# Reshaping a minibinder against a fungal phosphatase

Let's begin with the surface our binder covers: a patch of loops, edged by helices, where exposed tyrosines sit among acidic and basic side chains. It belongs to a phosphotyrosine protein phosphatase I domain-containing protein from Agaricomycotina. Every structure and every change in binding here is computed, and none is measured.

The target sequence: MASTSDAPQLKVLIVCLGNICRSPMGEAVLQDIAKKRGLDIVVDSCGTAGYHVGDEPDERTIAVCQKHGVPISSHARKVAKSDFTQFTHILASDENNFKNLISIKPENATAEVRLWGSYLDGKSIPDPYYGRTNAFENVFQQCVRLSNAFLDDVTAKANL

Our starting minibinder, 67 residues long: LARLVAGIIARYAEEHPDASPEDLRGFAKALTKHARRFERAARAKNGGEFTEEDEERFDEQTRRVPF

The predicted pose of the binder on its target:
Amino acid sequence: MASTSDAPQLKVLIVCLGNICRSPMGEAVLQDIAKKRGLDIVVDSCGTAGYHVGDEPDERTIAVCQKHGVPISSHARKVAKSDFTQFTHILASDENNFKNLISIKPENATAEVRLWGSYLDGKSIPDPYYGRTNAFENVFQQCVRLSNAFLDDVTAKANL
Amino acid sequence: LARLVAGIIARYAEEHPDASPEDLRGFAKALTKHARRFERAARAKNGGEFTEEDEERFDEQTRRVPF
Repeated sequence: MASTSDAPQLKVLIVCLGNICRSPMGEAVLQDIAKKRGLDIVVDSCGTAGYHVGDEPDERTIAVCQKHGVPISSHARKVAKSDFTQFTHILASDENNFKNLISIKPENATAEVRLWGSYLDGKSIPDPYYGRTNAFENVFQQCVRLSNAFLDDVTAKANL
Repeated sequence: LARLVAGIIARYAEEHPDASPEDLRGFAKALTKHARRFERAARAKNGGEFTEEDEERFDEQTRRVPF
């Protein structure tokens, strides 16, 4: 059975710097895992910088998602102040992303803003853009672990 | 911008003596793609110009913790 009707709908925004590597991958992976669990959640992604606005994900991000059979389709956008009231959770990929989010968070924000790693091991997702061999695969696997940790946490709380 | 990119690649190789040839080629390719995107964005913002200030911003950006 999918999420019960008494659980609030989760609207999750995955954030990195440029919104072409980590956050589109994280968006795709979290959405895929949630669907496989039968959870009806909204997932989106964005960047703290506007360098890539309008761009598709990095070809290496697309390739690793395709390799694992995970659908991916997005165009880079910059985080907006309205995101802080439209999403229930805003998950930062790394500590710098988190600090940037806190610096622009409006007073009327309702979203819970956290480092994504805080649901598991407290670790940031390293930017794979200049990474060595296997960097994108490593980020993909980290996104899988982080997605499961996040969903385990939020579904456990809903059962209480 | 080409001269700056070449210098950054050389500095990366010097700072990472354990990087394989494949790692160095991957870095160079990724840096070149980043530079082209950055230049395009900067020119769009500045009416077609790419300034010394833009080069300095790119250099600073590439020295930070990864993208």

The binder's second helix supplies most of the starting contacts, running past the target's H52, E59, Y129, Y130, R132 and T133, while its tail reaches D127. We compare each variant with the parent sequence, meaning the best design so far.

## Y12L and D23E

Together, Y12L and D23E are predicted to impair binding. In the parent, Y12 on the first helix only grazes the target's R132, whereas D23 on the second lies against R132 and hydrogen-bonds to T133. Glutamate keeps the charge but may overshoot. The variant has no reliable placement on the target, so we cannot inspect new contacts.

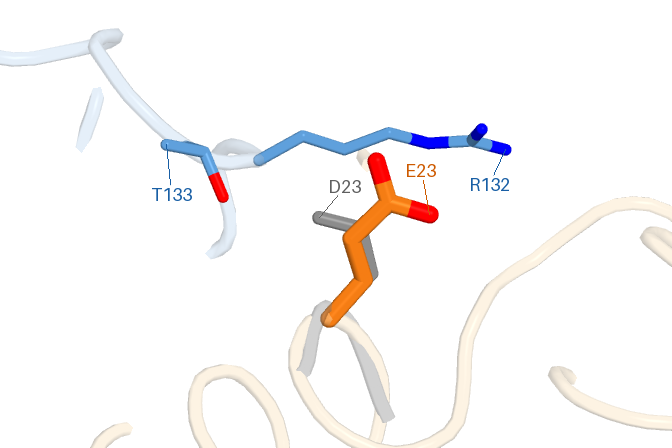
D23E overlaid on the parent pose near target R132 and T133, with the old side chain gray, the new orange and the target's residues blue. Each close-up shows one of several predicted models, with close polar atoms joined by dashes; the text goes by what most predictions agree on, which may be fewer bonds.

## A19W and H34L

With A19W and H34L, computed binding goes down. Tryptophan adds bulk to a loop that brushes the target's R132. Leucine, in the second helix, cannot replace the histidine side chain's hydrogen bond to target Y130. Either could matter, and the pose is too uncertain to tell.

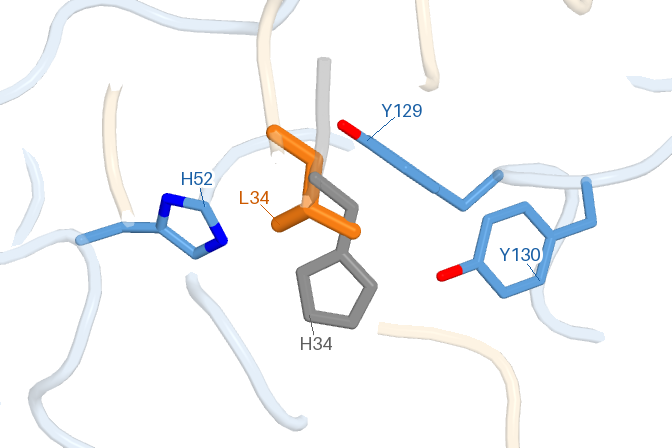
H34L beside target H52, Y129 and Y130.

## K33D, H34F, P66L and F67Q

This set of four is predicted to impair binding, leaving no dependable pose. The binder's K33 forms a salt bridge with target E59, so aspartate would turn attraction into repulsion. H34F removes a polar ring, and the tail substitutions alter residues resting against target D127, H52 and Y129.

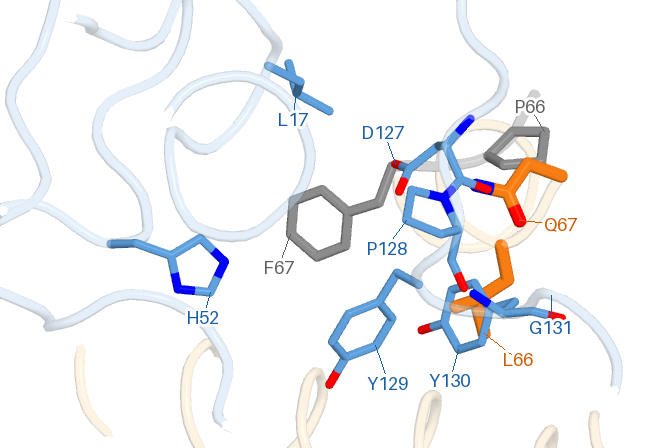
F67Q and P66L overlaid on the parent pose near target H52, D127 and Y129.

## E22D, L31V, K33Q and R37M

Computed binding goes down when we make these four substitutions along the second helix. Two shorten side chains near the target's T133 and Y130, and two remove positive charges beside its E59 and H52. The lost salt bridge is one suspect, but the model cannot place this variant convincingly.

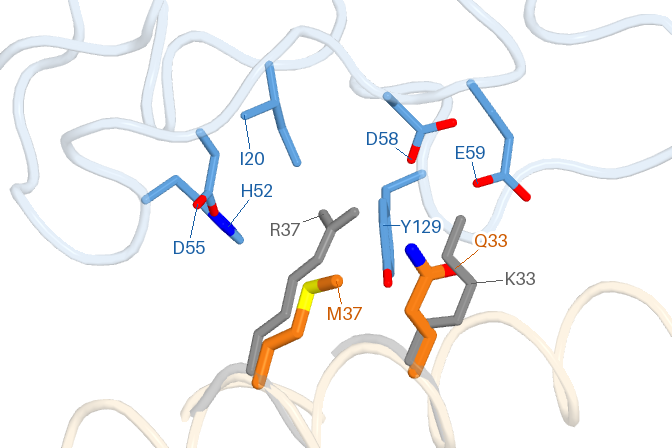
R37M and K33Q overlaid on the parent pose near target H52, D55 and E59.

## D23E, K33D, P66F and F67Q

This combination is predicted to impair binding, with no trustworthy pose. It lengthens the acid facing target T133, reverses the charge facing E59 and rebuilds the tail near D127. Notice that three of these substitutions have appeared before, though never alone.

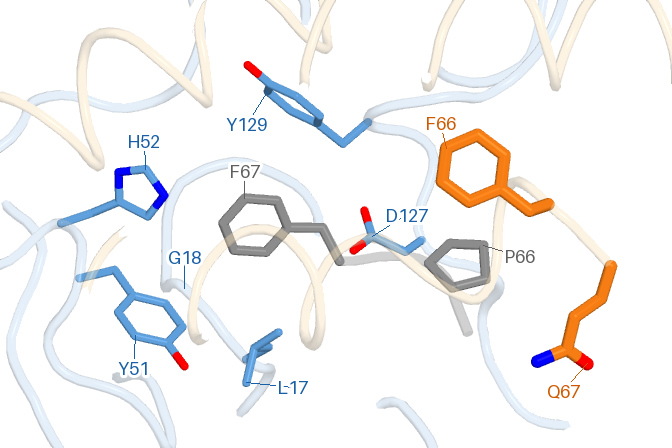
F67Q and P66F overlaid on the parent pose near target H52, D127 and Y129.

## A19R

With A19R by itself, computed binding goes down. A small loop residue beside the target's R132 becomes long and positive. Repulsion is conceivable, but we have no credible pose to check. Our parent is still the starting design.

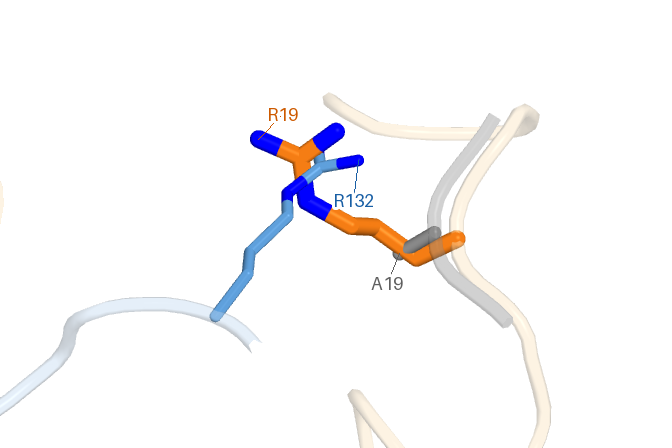
A19R overlaid on the parent pose beside target R132.

## A19R, K29S, T62H and F67Q

These four together are predicted to improve binding, and they become our parent sequence. Q67 keeps the tail's contacts with target D127 and Y129, loses its bond to R22, and hydrogen-bonds to H52 where phenylalanine only leaned. R19 lies against target R132 despite their like charges, and the binder's D18 loses its salt bridge there. S29 makes no lasting contact, and H62 just skims target Y130.

So charge repulsion alone cannot rule out R19. Its effect evidently depends on its companions, and no single substitution gets the credit.

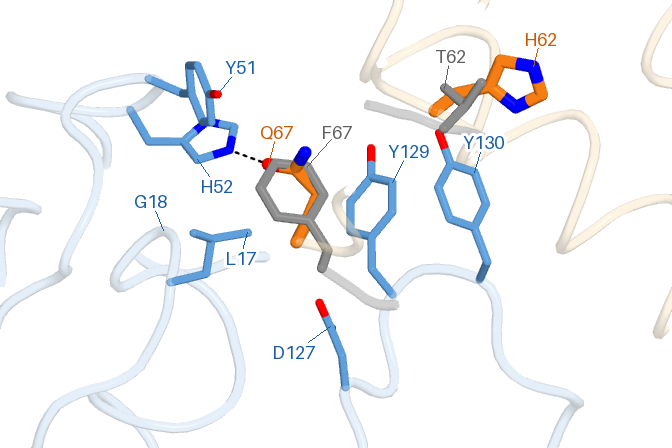
F67Q and T62H near target H52, D127, Y129 and Y130.

## A30I and Q67W

Here computed binding goes down sharply, and the placement becomes unreliable. The binder's A30 sits against target Y129 and Y130, where branched isoleucine may not fit. At the tail, tryptophan replaces the amide that bonds to target H52. Crowding is plausible at either site.

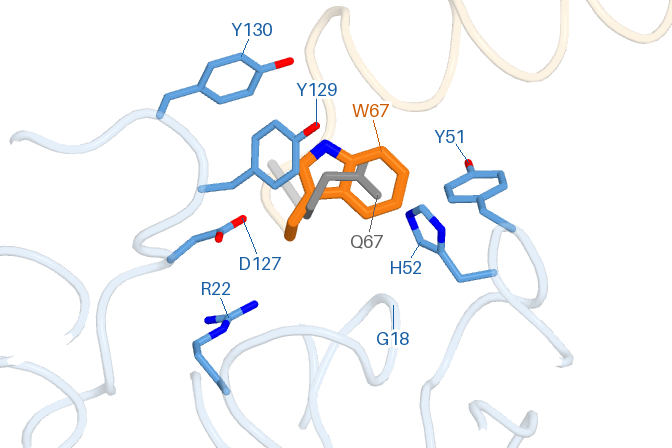
Q67W among target H52, D127, Y129 and Y130.

## D23L and R37L

The two leucines are predicted to impair binding severely. In this parent, D23 forms a salt bridge with target R132 and hydrogen-bonds to T133, while R37 hydrogen-bonds to H52. Leucine side chains can do none of that, although without a firm pose we cannot apportion the loss.

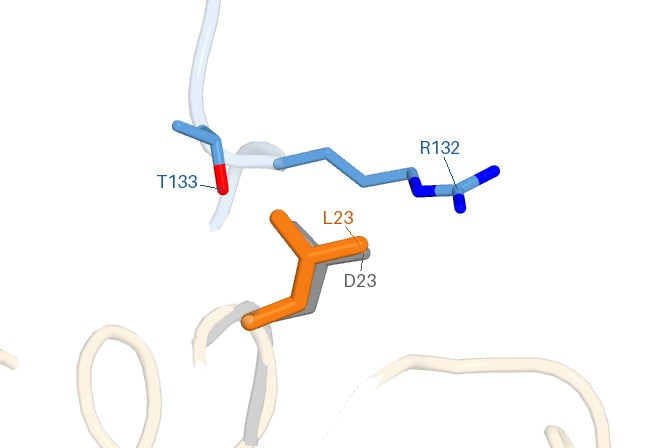
D23L overlaid on the parent pose beside target R132 and T133.

## E22D and K33L

A large drop in computed binding follows E22D and K33L, with no convincing pose. Aspartate shortens the side chain touching target T133, and leucine gives up the salt bridge to E59. Every K33 replacement so far has fared poorly, though always in company.

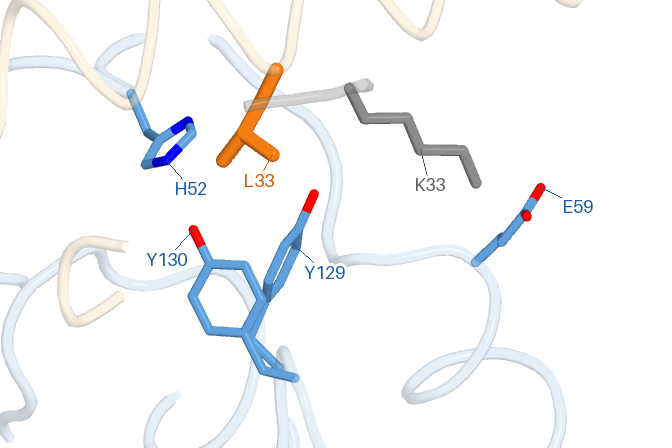
K33L near target H52, E59, Y129 and Y130.

## G7K and E49R

G7K and E49R are predicted to improve binding, and we carry both forward. Neither position, one in the first helix and one in a loop, holds a steady target contact before or after.

Instead, the pose shifts. The binder's Y12 now lies against target Y130 and hydrogen-bonds to the backbone of Y130 and G131, while A30 leaves Y129 and E22 leaves T133. Replacing glycine may steady the helix, and added positive charge may suit the target's acidic residues, but the contacts do not reveal the cause.

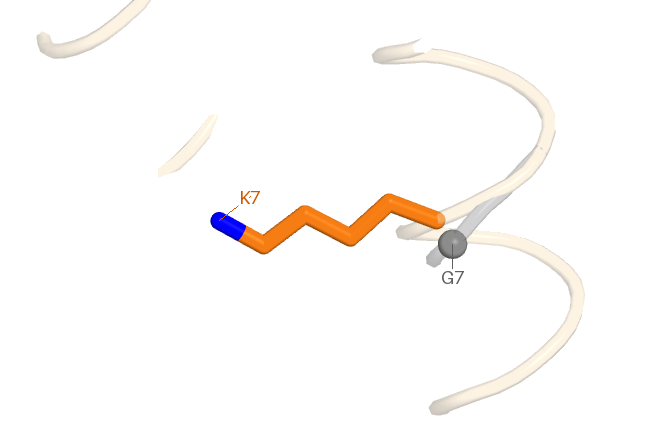
G7K with the old binder overlaid on the new pose, and no target residue close enough to draw.

## R19E

R19E is predicted to impair binding greatly. You might expect an acid to suit the target's R132. However, R19 now hydrogen-bonds to the backbone of target Y130 and stretches along G131 and R132. Glutamate is shorter and cannot donate that bond, which may explain why no reliable pose survives.

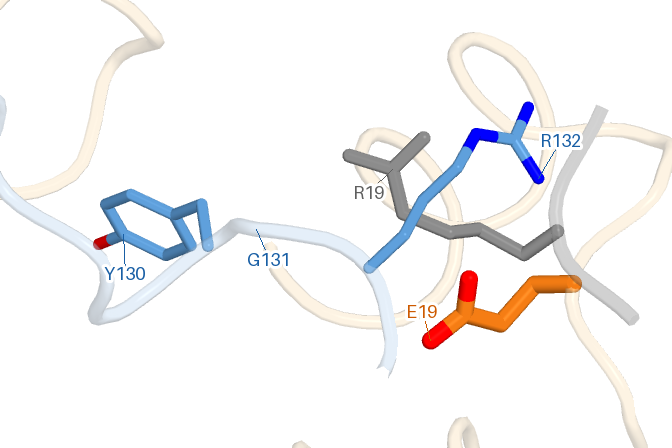
R19E beside target Y130, G131 and R132.

## S29M

Computed binding goes down with S29M. In the shifted pose, this serine on the second helix hydrogen-bonds to target E59, whereas methionine finds no steady partner. The binder's R37 also switches its salt bridge from target D55 to E56. The missing hydroxyl is the simplest explanation.

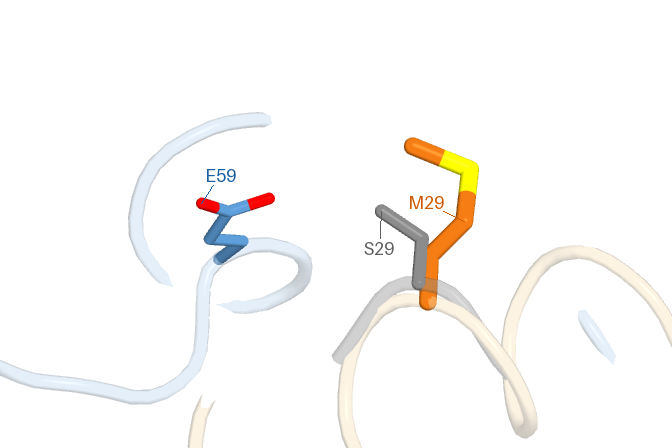
S29M beside target E59.

## R37F

With R37F, computed binding goes up, giving us a new parent sequence. Arginine has a salt bridge to target D55 and a hydrogen bond to the G54 backbone. Phenylalanine surrenders both and lies across V53, G54 and D55, while the binder's H34 gains a hydrogen bond to D55.

A flat ring may cover this loop better than a flexible charge. The earlier methionine and leucine came with other substitutions and an older pose, so they do not show that a ring is required.

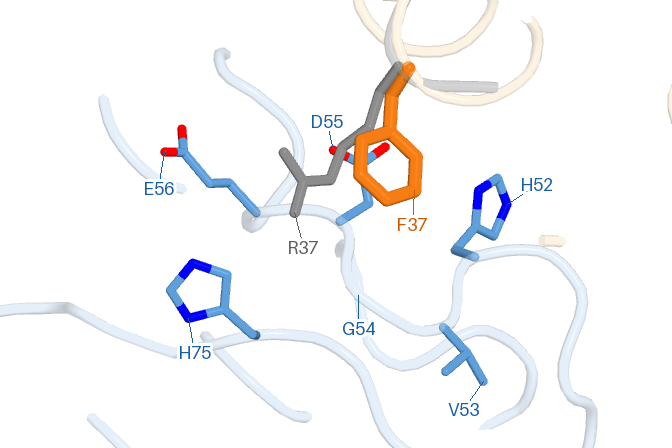
R37F against target V53, G54 and D55.

## F27I and K33Q

This pair is predicted to impair binding heavily, leaving the pose unresolved. The binder's F27 nestles against target Y129 and Y130, and isoleucine offers less flat surface. Glutamine cannot keep K33's salt bridge to target E59. Either loss could be responsible.

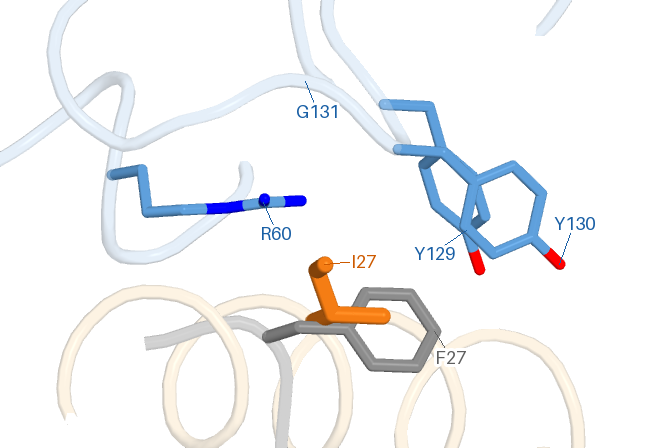
F27I near target R60, Y129, Y130 and G131.

## Y12S

Computed binding goes down steeply with Y12S, and no dependable pose remains. Serine keeps a hydroxyl, but probably cannot reach the backbone of target Y130 and G131, and it has no ring to set against Y130. A once marginal position now appears central.

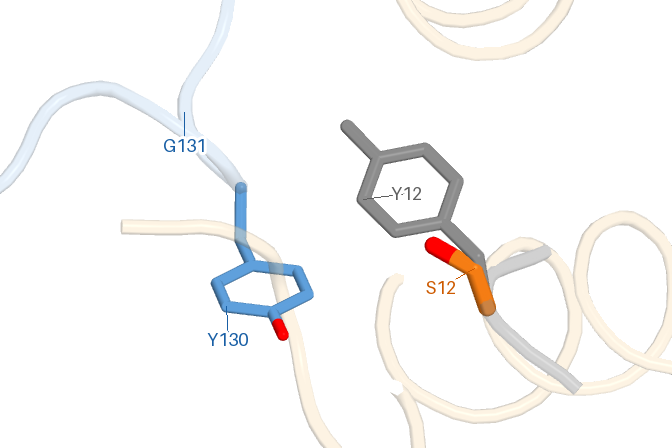
Y12S overlaid on the parent pose beside target Y130 and G131.

## The resulting design

The best design overall carries G7K, A19R, K29S, R37F, E49R, T62H and F67Q. Its interface is modelled with confidence, and its predicted binding is far better than at the start.

Its sequence: LARLVAKIIARYAEEHPDRSPEDLRGFASALTKHARFFERAARAKNGGRFTEEDEERFDEQHRRVPQ

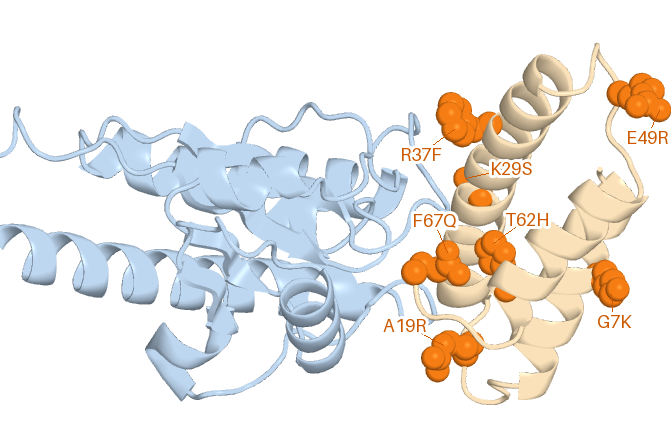
The final complex, target pale blue and binder pale orange, with side chains that differ from the start as orange spheres.

So what does this target want? Along its Y129 to T133 stretch, the predictions favor tyrosine at binder position 12 and arginine at 19, both long enough to bond to the backbone. Aromatic F27 meets the target's tyrosines, and the short acids D18 and D23 engage R132 and T133, though their individual contributions are untested.

On the target's V53 to E59 stretch, the predictions favor serine at binder position 29 and phenylalanine at 37. The modelled interface also uses a positive K33 facing E59 and a polar H34 bonding to D55 and D58. Toward the binder's end, polar Q61, H62 and Q67 bond to the target's H52 and tyrosines.

In this pose, they argue against shrinking Y12, making position 19 acidic or replacing S29 with methionine. More tentatively, avoid removing K33's charge, replacing D23 or adding bulk at 30 and 67.